Substitutions in a nanobody designed against ribosomal silencing factor RsfS

The target is bacterial RsfS: MQGTELQQFVIDKLEDSKAQDIVSIDVRGKSNITDCMVICTGTSNRHLMSVAHNLVDDCREAGIMPLGVEGQGISDWIIVDLGELMVHVMQEDSRRMYELEKLWS

The starting binder is a nanobody (VHH): EVQLVESGGGLVQPGGSLRLSCAASGFTSRALLAIGWVRRAPGKGEELVAYINTIIEKTDYADSVKGRFTISADISKNTAYLQMNSLRVEDTAVYYCAKLGFGNPYEITHWGQGTLVTVSS

Modelled complex:
């Protein structure tokens, strides 16, 4: 699973976990890290953890092995790295502070 | 297995320059998302001298090294660098590459083995 099929799979799973304000950004030619960033908002640190864990479990069940997960204590920003697609699960304050959408759009 | 290996340390005169490298292995190609350099001088504690977050393209430096040190990363080579200019005797320390967590305070998740920098006449 890759490309737009992978993006839609991820978006569907984030929606299933009640993540908010899901945005997909094509960063090919702009970022050296990945091809696409999917950014969403969770309502609490617990919700962020649940969204990320559920996504990882769903990916593994579908035969997609995440390359890594970066989790944080006080920043409230979790990254699920799928290689061509990087998923950012953030609390509202962190999402506004770092402005990833503005940086990469 | 995850490893961070520093290189580029050595003996240099005051006012000189050195470039430290930190090669990461056992990570994916994007493992250097947040990386820093920590130094330990004899008889002193740890000091985080430089930090880079490659997602938001942000760097930060200790006041003691601002304007003299520059941190960078080449994600395609899984390598981070510390360019040290205008070196002073007080910069003498073992320098460690450190993988950091996001946020504040910074949490160190992995350490390199260290490379010695000696600044002396």
């Amino acid at each position: 699973m890759q490309g737009t099929e992978l993006q839609q799979f991820v978006i569907d799973k984030l929606e299933d976990s009640k993540a908010q304000d899901i945005v997909s950004i094509d960063v090919r030619g702009k970022s050296n890290i990945t091809d696409c960033m999917v950014i969403c908002t969770g309502t609490s640190n617990r919700h962020l953890m649940s969204v990320a864990h559920n996504l990882v479990d769903d990916c593994r069940e579908a035969g997609i092995m995440p390359l890594g997960v970066e989790g944080q204590g006080i920043s409230d920003w979790i990254i699920v790295d799928l290689g061509e697609l990087m998923v950012h699960v953030m609390q509202e304050d962190s999402r506004r502070m770092y402005e990833l959408e503005k940086l990469w759009s | 297995e995850v490893q961070l290996v520093e290189s580029g340390g050595g003996l240099v005169q005051p006012g000189g320059s050195l470039r430290l490298s930190c090669a990461a292995s056992g990570f994916t190609s994007r493992a250097l998302l947040a990386i820093g350099w920590v130094r330990r001088a004899p008889g002193k504690g740890e000091e985080l001298v430089a930090y880079i977050n490659t997602i938001i393209e942000k760097t930060d430096y200790a006041d003691s090294v601002k304007g003299r040190f520059t941190i960078s990363a080449d994600i395609s080579k899984n390598t981070a660098y510390l360019q040290m200019n205008s070196l002073r005797v007080e910069d003498t320390a073992v320098y460690y590459c450190a993988k950091l967590g996001f946020g504040n305070p910074y949490e160190i998740t992995h350490w390199g083995q260290g490379t010695l920098v000696t600044v002396s006449s």

The site centers on target strands that carry hydrophobic W77, I79 and M86 alongside acidic E70 and D81. Around them lie target loops bearing N32, I33 and D76, and helical residues including Y98, L100 and W104.

All structures are computed, and each change in binding is a prediction model's assessment of the interface rather than a measurement. Numbering is sequential along each chain and follows no antibody scheme. Residues belong to the binder unless assigned to the target. Each candidate is built from and compared with the working design, the best so far. This is initially the starting nanobody, which cannot be placed reliably on RsfS.

Given I55R in CDR2, predicted binding drops. A compact hydrophobic side chain becomes long and positively charged, but neither version docks with enough certainty to tie the loss to a contact.

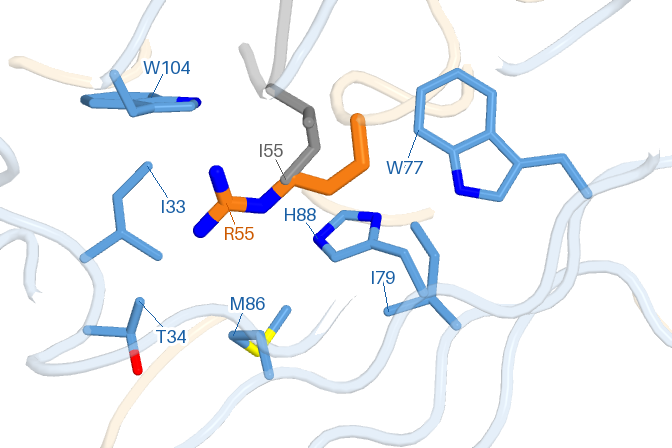
I55R, with the old side chain in gray, the new one in orange and target residues, including I33, W77 and I79, in blue. These views use one predicted model apiece and draw its polar contacts as dashes; the text follows the consensus of the predictions, so the two can differ.

The modelled effect of I56E and E57G in CDR2, together with G101S in CDR3, is a reduction in binding. The substitutions shift a negative charge by one position and redistribute backbone flexibility. The pose remains uncertain, and their effects cannot be separated.

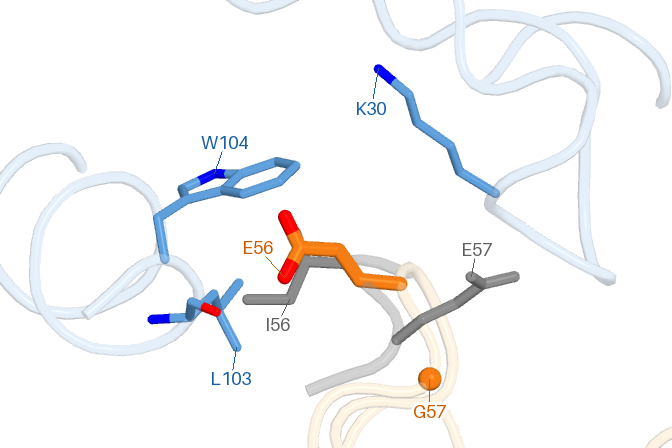
I56E and E57G near target K30, L103 and W104, with the old binder overlaid on the new pose.

Candidate I55Y shows a loss in predicted affinity. There is still no dependable pose, but since tyrosine and arginine both fare worse than isoleucine, this position may prefer a smaller, wholly nonpolar side chain.

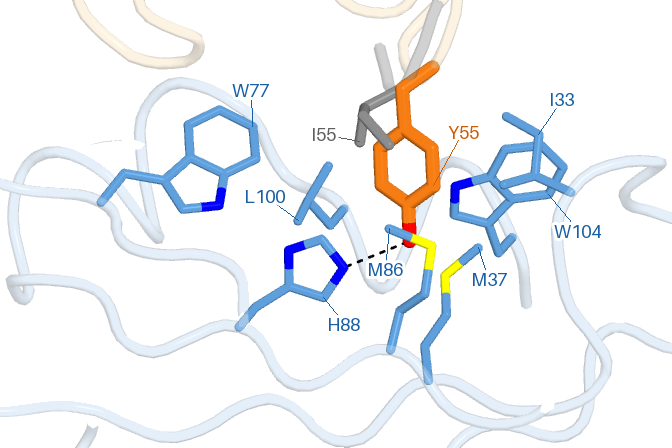
I55Y among target I33, W77, H88 and L100.

Computed affinity following I56V turns out about the same. Valine keeps the branched hydrophobic character with one carbon fewer. The binder's placement is unresolved, and I56 stays.

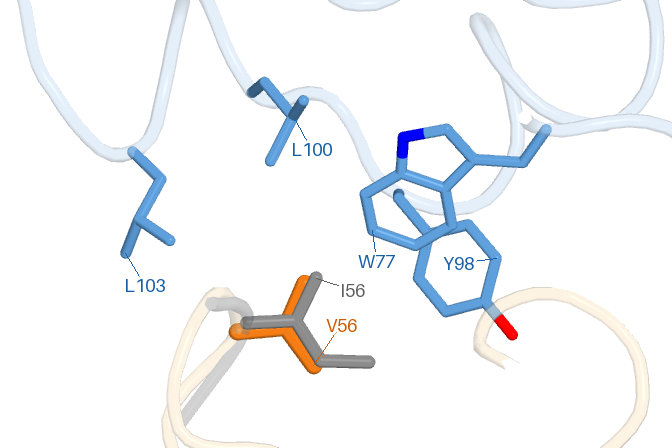
I56V near target W77, Y98, L100 and L103.

Expected affinity after T28L in CDR1 stands roughly level with that of the working design. Exchanging a small hydroxyl-bearing side chain for a larger hydrocarbon does not settle the pose, and T28 is kept.

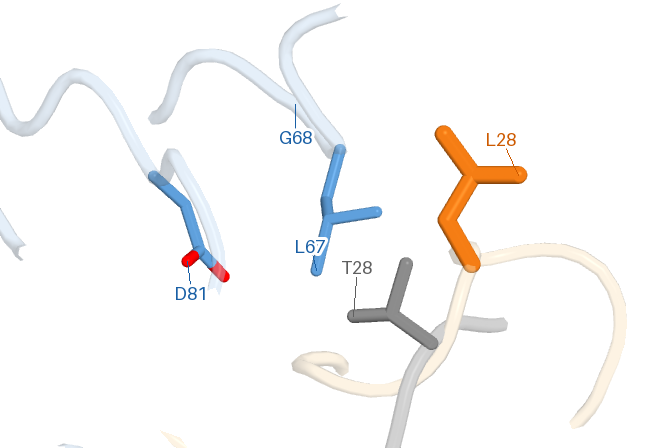
T28L beside target L67, G68 and D81.

Applied to the working design, E57D is approximately neutral for predicted binding. It retains the negative charge on a shorter side chain, yields no trustworthy contacts and is not adopted.

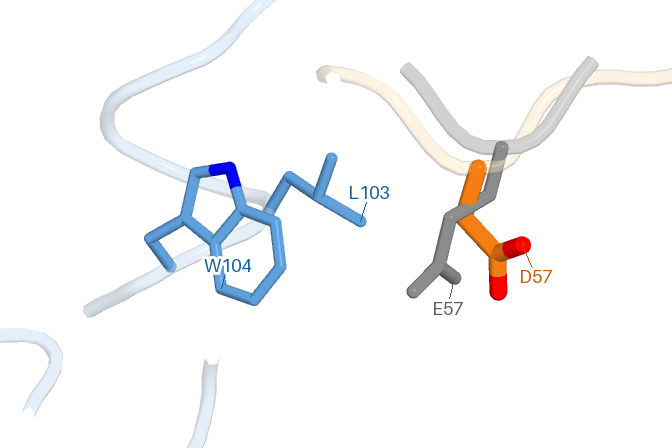
E57D near target L103 and W104.

With R30N in CDR1 and K99N and G101E in CDR3, modelled binding drops. Removing two positive charges and adding a negative one may suit an acidic site poorly, although neither a reliable pose nor a single substitution supports that inference here.

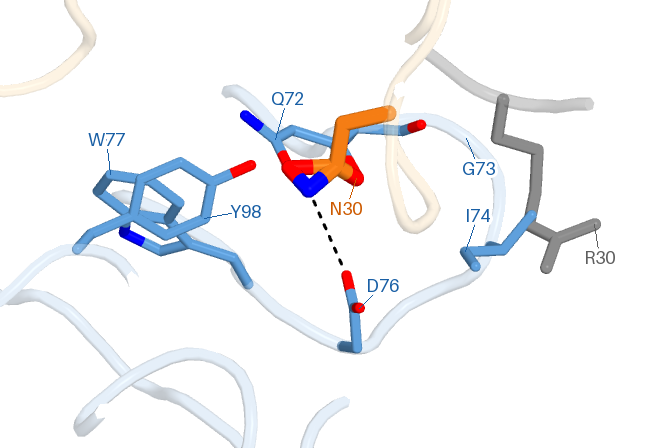
R30N near target I74, D76, W77 and Y98, with the old binder overlaid on the new pose.

The predicted effect of F102I in CDR3 is an improvement in binding. The nanobody now takes a well-defined position, with I102 resting against target E70, W77 and I79. A branched aliphatic side chain probably fits this largely hydrophobic patch of the strands better than a broad aromatic ring. F102I enters the working design.

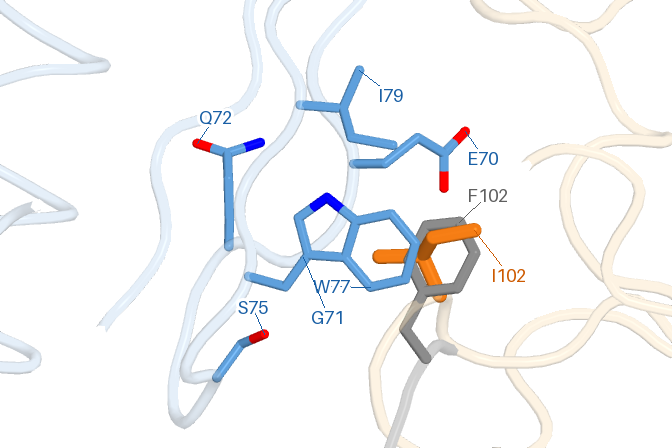
F102I beside target E70, W77 and I79.

Candidate T54R, in CDR2, shows a gain in computed affinity. Threonine only grazes target I33, whereas arginine lies against it and hydrogen-bonds to target N32. The longer side chain appears to bring this loop within reach, offering both a nonpolar stem and a polar tip. The backbone of G103 also gains a hydrogen bond to target Y98, and T54R is carried forward.

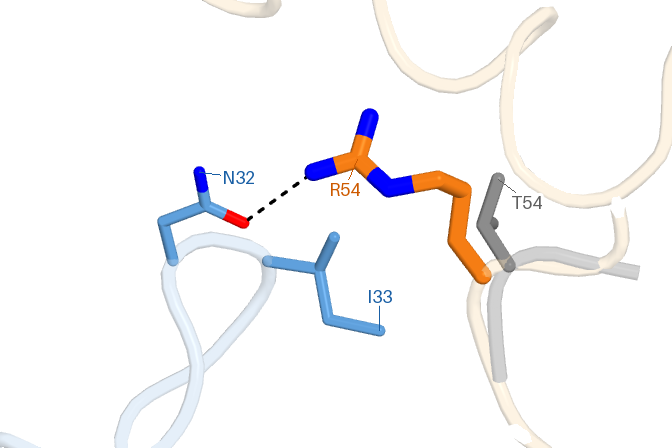
T54R beside target N32 and I33.

Predicted affinity following I102N turns out lower. Asparagine still meets target W77 and I79 and adds a hydrogen bond to the backbone of that tryptophan, but it leaves target E70. Elsewhere, R54 loses target N32 and I33, and I55 loses target I79. The new bond seems a poor exchange for hydrophobic packing that may also steady CDR2, and I102 stays.

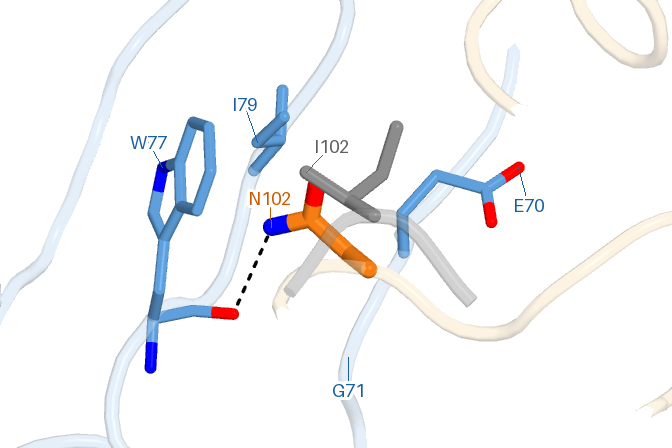
I102N with target E70, G71, W77 and I79.

Modelled affinity after R30K stands above that of the working design. Both side chains touch target I33 and form a salt bridge with target D81. Arginine hydrogen-bonds to the target backbone at I33, while lysine does so at G83 and also bonds to target D81 through its own backbone. S29 gains contact with target L67, although I55 parts from target M86 and I75 from target N32. The slimmer cation may fit better between these loops, and R30K is retained.

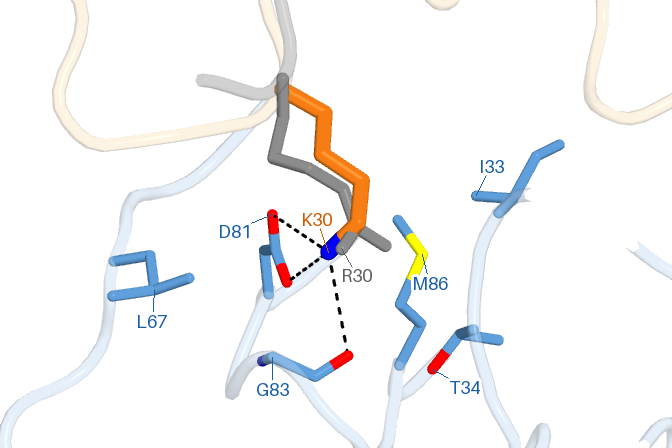
R30K among target I33, D81 and G83.

Applied to the working design, I102P is predicted to disfavor binding. Proline keeps the contacts with target W77 and I79 and adds target E70 and G71. New hydrogen bonds also join S29 to target E70 and E107 to the backbone of target G73. However, I55 loses its packing against target I33, H88 and L100. The rigid ring may shift the binder at the expense of these more valuable contacts, and the substitution is discarded.

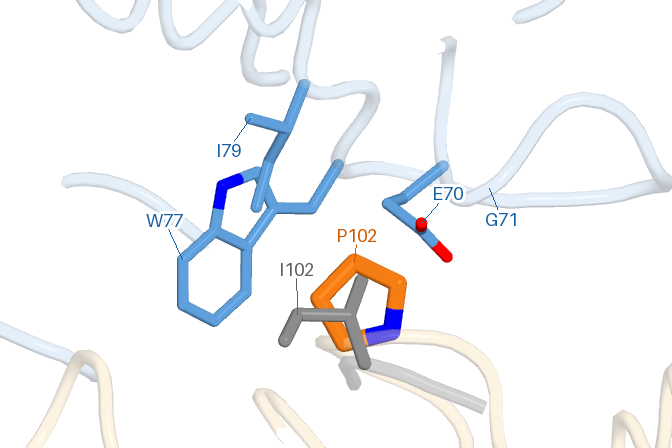
I102P with target E70, G71, W77 and I79.

Given T28H, N53H and G101P, one in each CDR, predicted binding rises. T28 hydrogen-bonds to the backbone of target L67, whereas H28 lies over target G68 and E70 and hydrogen-bonds to the latter. H53 packs against target W77, which asparagine only brushes. Position 101 makes no persistent contact as either residue. N104 gains backbone and side-chain hydrogen bonds to target D76, while S29 releases target L67 and K30 loses its backbone bond to target D81. All three substitutions are carried forward, though this candidate alone cannot apportion the gain.

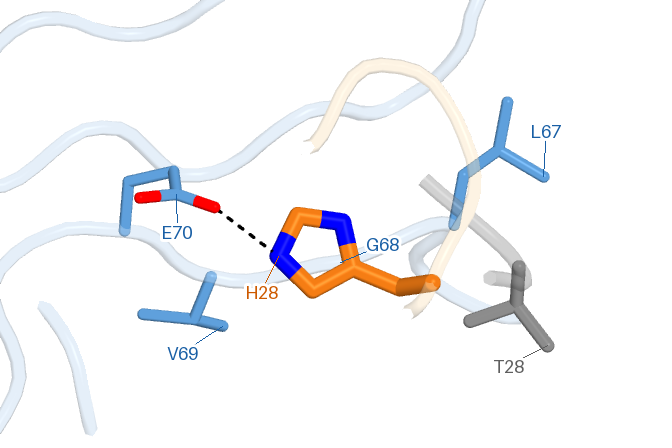
T28H along target L67, G68, V69 and E70.

The computed effect of the reversion H28T is a large reduction in binding. Threonine rests on target L67 and gives up the packing at target G68 and E70 along with the hydrogen bond. K30 gains target M86, and Y106 loses a hydrogen bond to target Y98. This isolates H28 as important in the working design, plausibly because its ring supplies both a flat surface and a partner for the carboxylate. H28 stays.

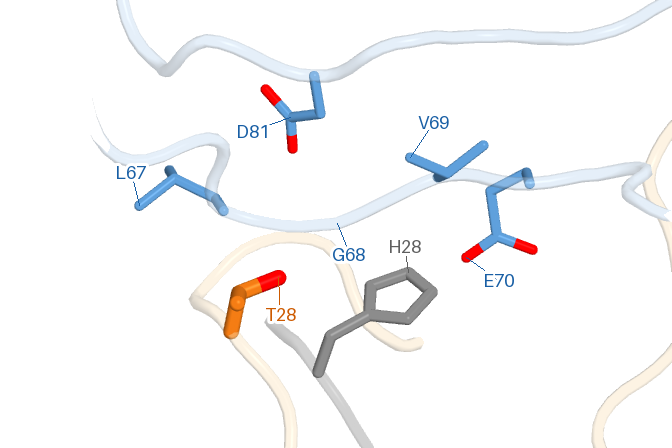
H28T near target L67, G68, E70 and D81.

The candidate combining H53N, I56V and N104D shows a large loss in predicted affinity. N53 lacks the histidine's contact with target W77, while V56, like isoleucine, touches target W77 and Y98. D104 makes backbone hydrogen bonds to target S75 and D76, but its side chain now puts a negative charge beside the aspartate to which N104 donates a bond. H28 also moves from target G68 and E70 to L67. Repulsion and lost packing are both plausible causes, neither is isolated, and the set is rejected.

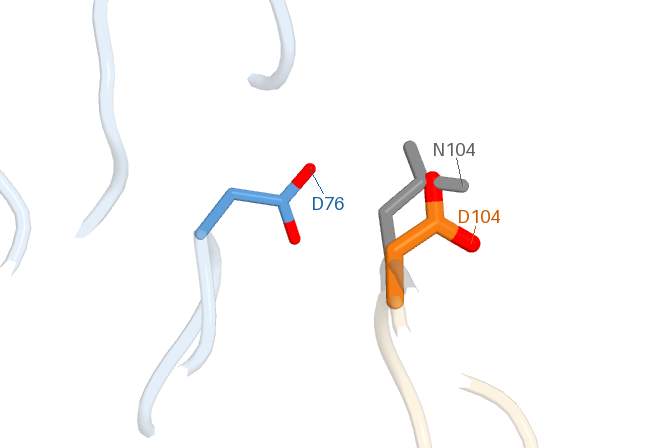
N104D beside target D76.

Expected affinity following I55N turns out far lower. In the working design, I55 nestles among target I33, W77, I79, H88 and L100, with its backbone hydrogen-bonded to target W104. With asparagine, the binder no longer has a reliable pose. An amide of similar size is probably too polar for this hydrophobic pocket, a reading consistent with the arginine and tyrosine results. I55 is kept.

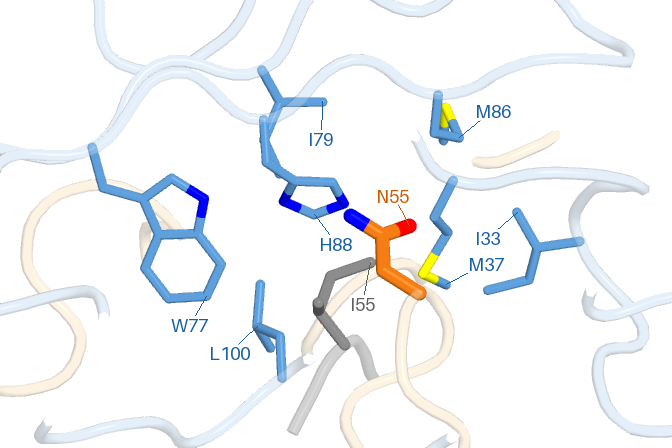
I55N among target I33, W77, I79, H88 and L100.

Predicted affinity after L33Y in CDR1 stands far below that of the working design. Leucine only skims target E70, I79 and M86. Tyrosine presses on target E70 and M86 and hydrogen-bonds to target D81, but H28 loses its hold on target E70 and K30 its packing on target I33. The larger ring seems to displace useful neighbors, and L33 remains.

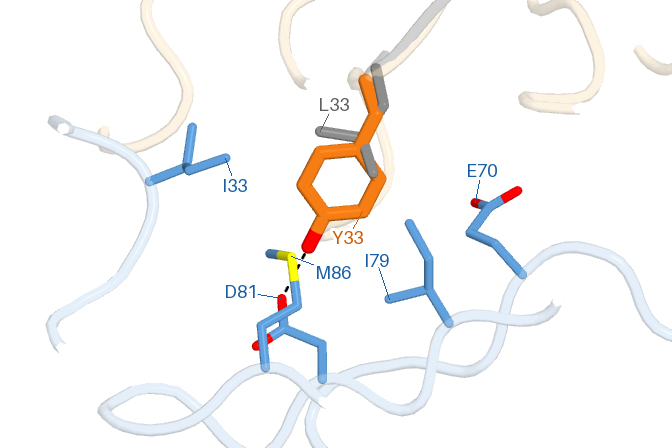
L33Y among target I33, E70, I79, D81 and M86.

Applied to the working design, Y106F in CDR3 is about neutral for modelled binding. Removing the hydroxyl eliminates the hydrogen bond to target Y98 and leaves the ring without a lasting contact, which suggests that this bond contributes little. Y106 is left in place.

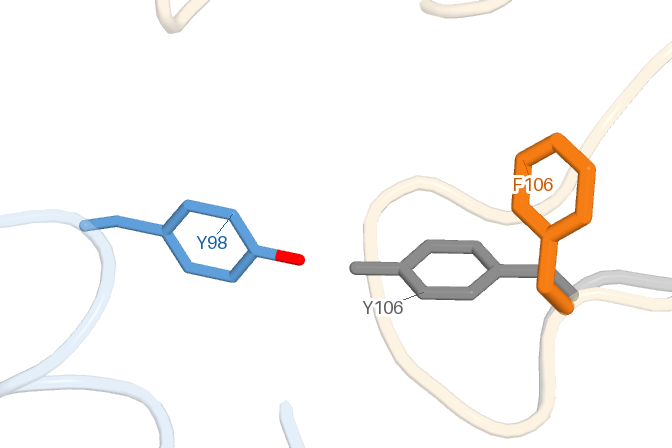
Y106F beside target Y98.

The best design overall carries T28H, R30K, N53H, T54R, G101P and F102I. It has a confidently modelled interface and is predicted to bind far better than the starting nanobody.

Its sequence is: EVQLVESGGGLVQPGGSLRLSCAASGFHSKALLAIGWVRRAPGKGEELVAYIHRIIEKTDYADSVKGRFTISADISKNTAYLQMNSLRVEDTAVYYCAKLPIGNPYEITHWGQGTLVTVSS

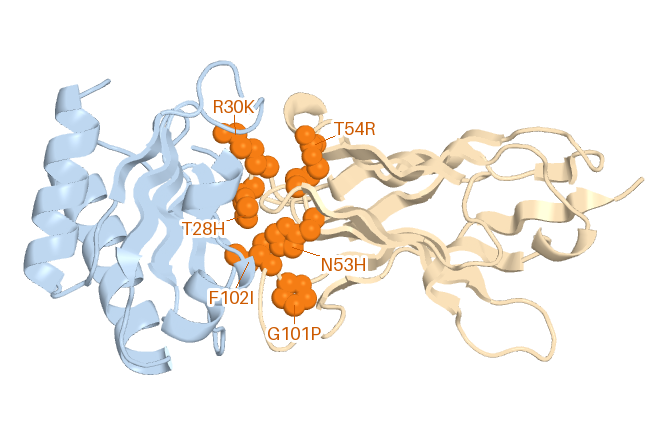
The final complex, with RsfS in pale blue, the nanobody in pale orange and the side chains that differ from the start as orange spheres.

Against RsfS, the predictions favor a compact aliphatic center, with I55 in the pocket formed by target I33, W77, I79, H88 and L100, and I102 on target W77, I78 and I79. H53 and I56 add packing around target W77, although the separate value of H53, like that of P101, is untested. Around this center they favor partners for the target's acids: histidine at 28 and lysine at 99 for target E70, lysine at 30 for target D81, and a neutral donor at 104 for target D76. At 54, the length of arginine brings a hydrogen bond to target N32.

The predictions disfavor polar or aromatic side chains at 55 and 102, proline at 102 and a bulky tyrosine at 33. Added negative charge near the target's acids is also suspect, though it is tested only in combinations. A new hydrogen bond is not expected to help when it comes at the cost of the contacts made by H28, R54 or I55.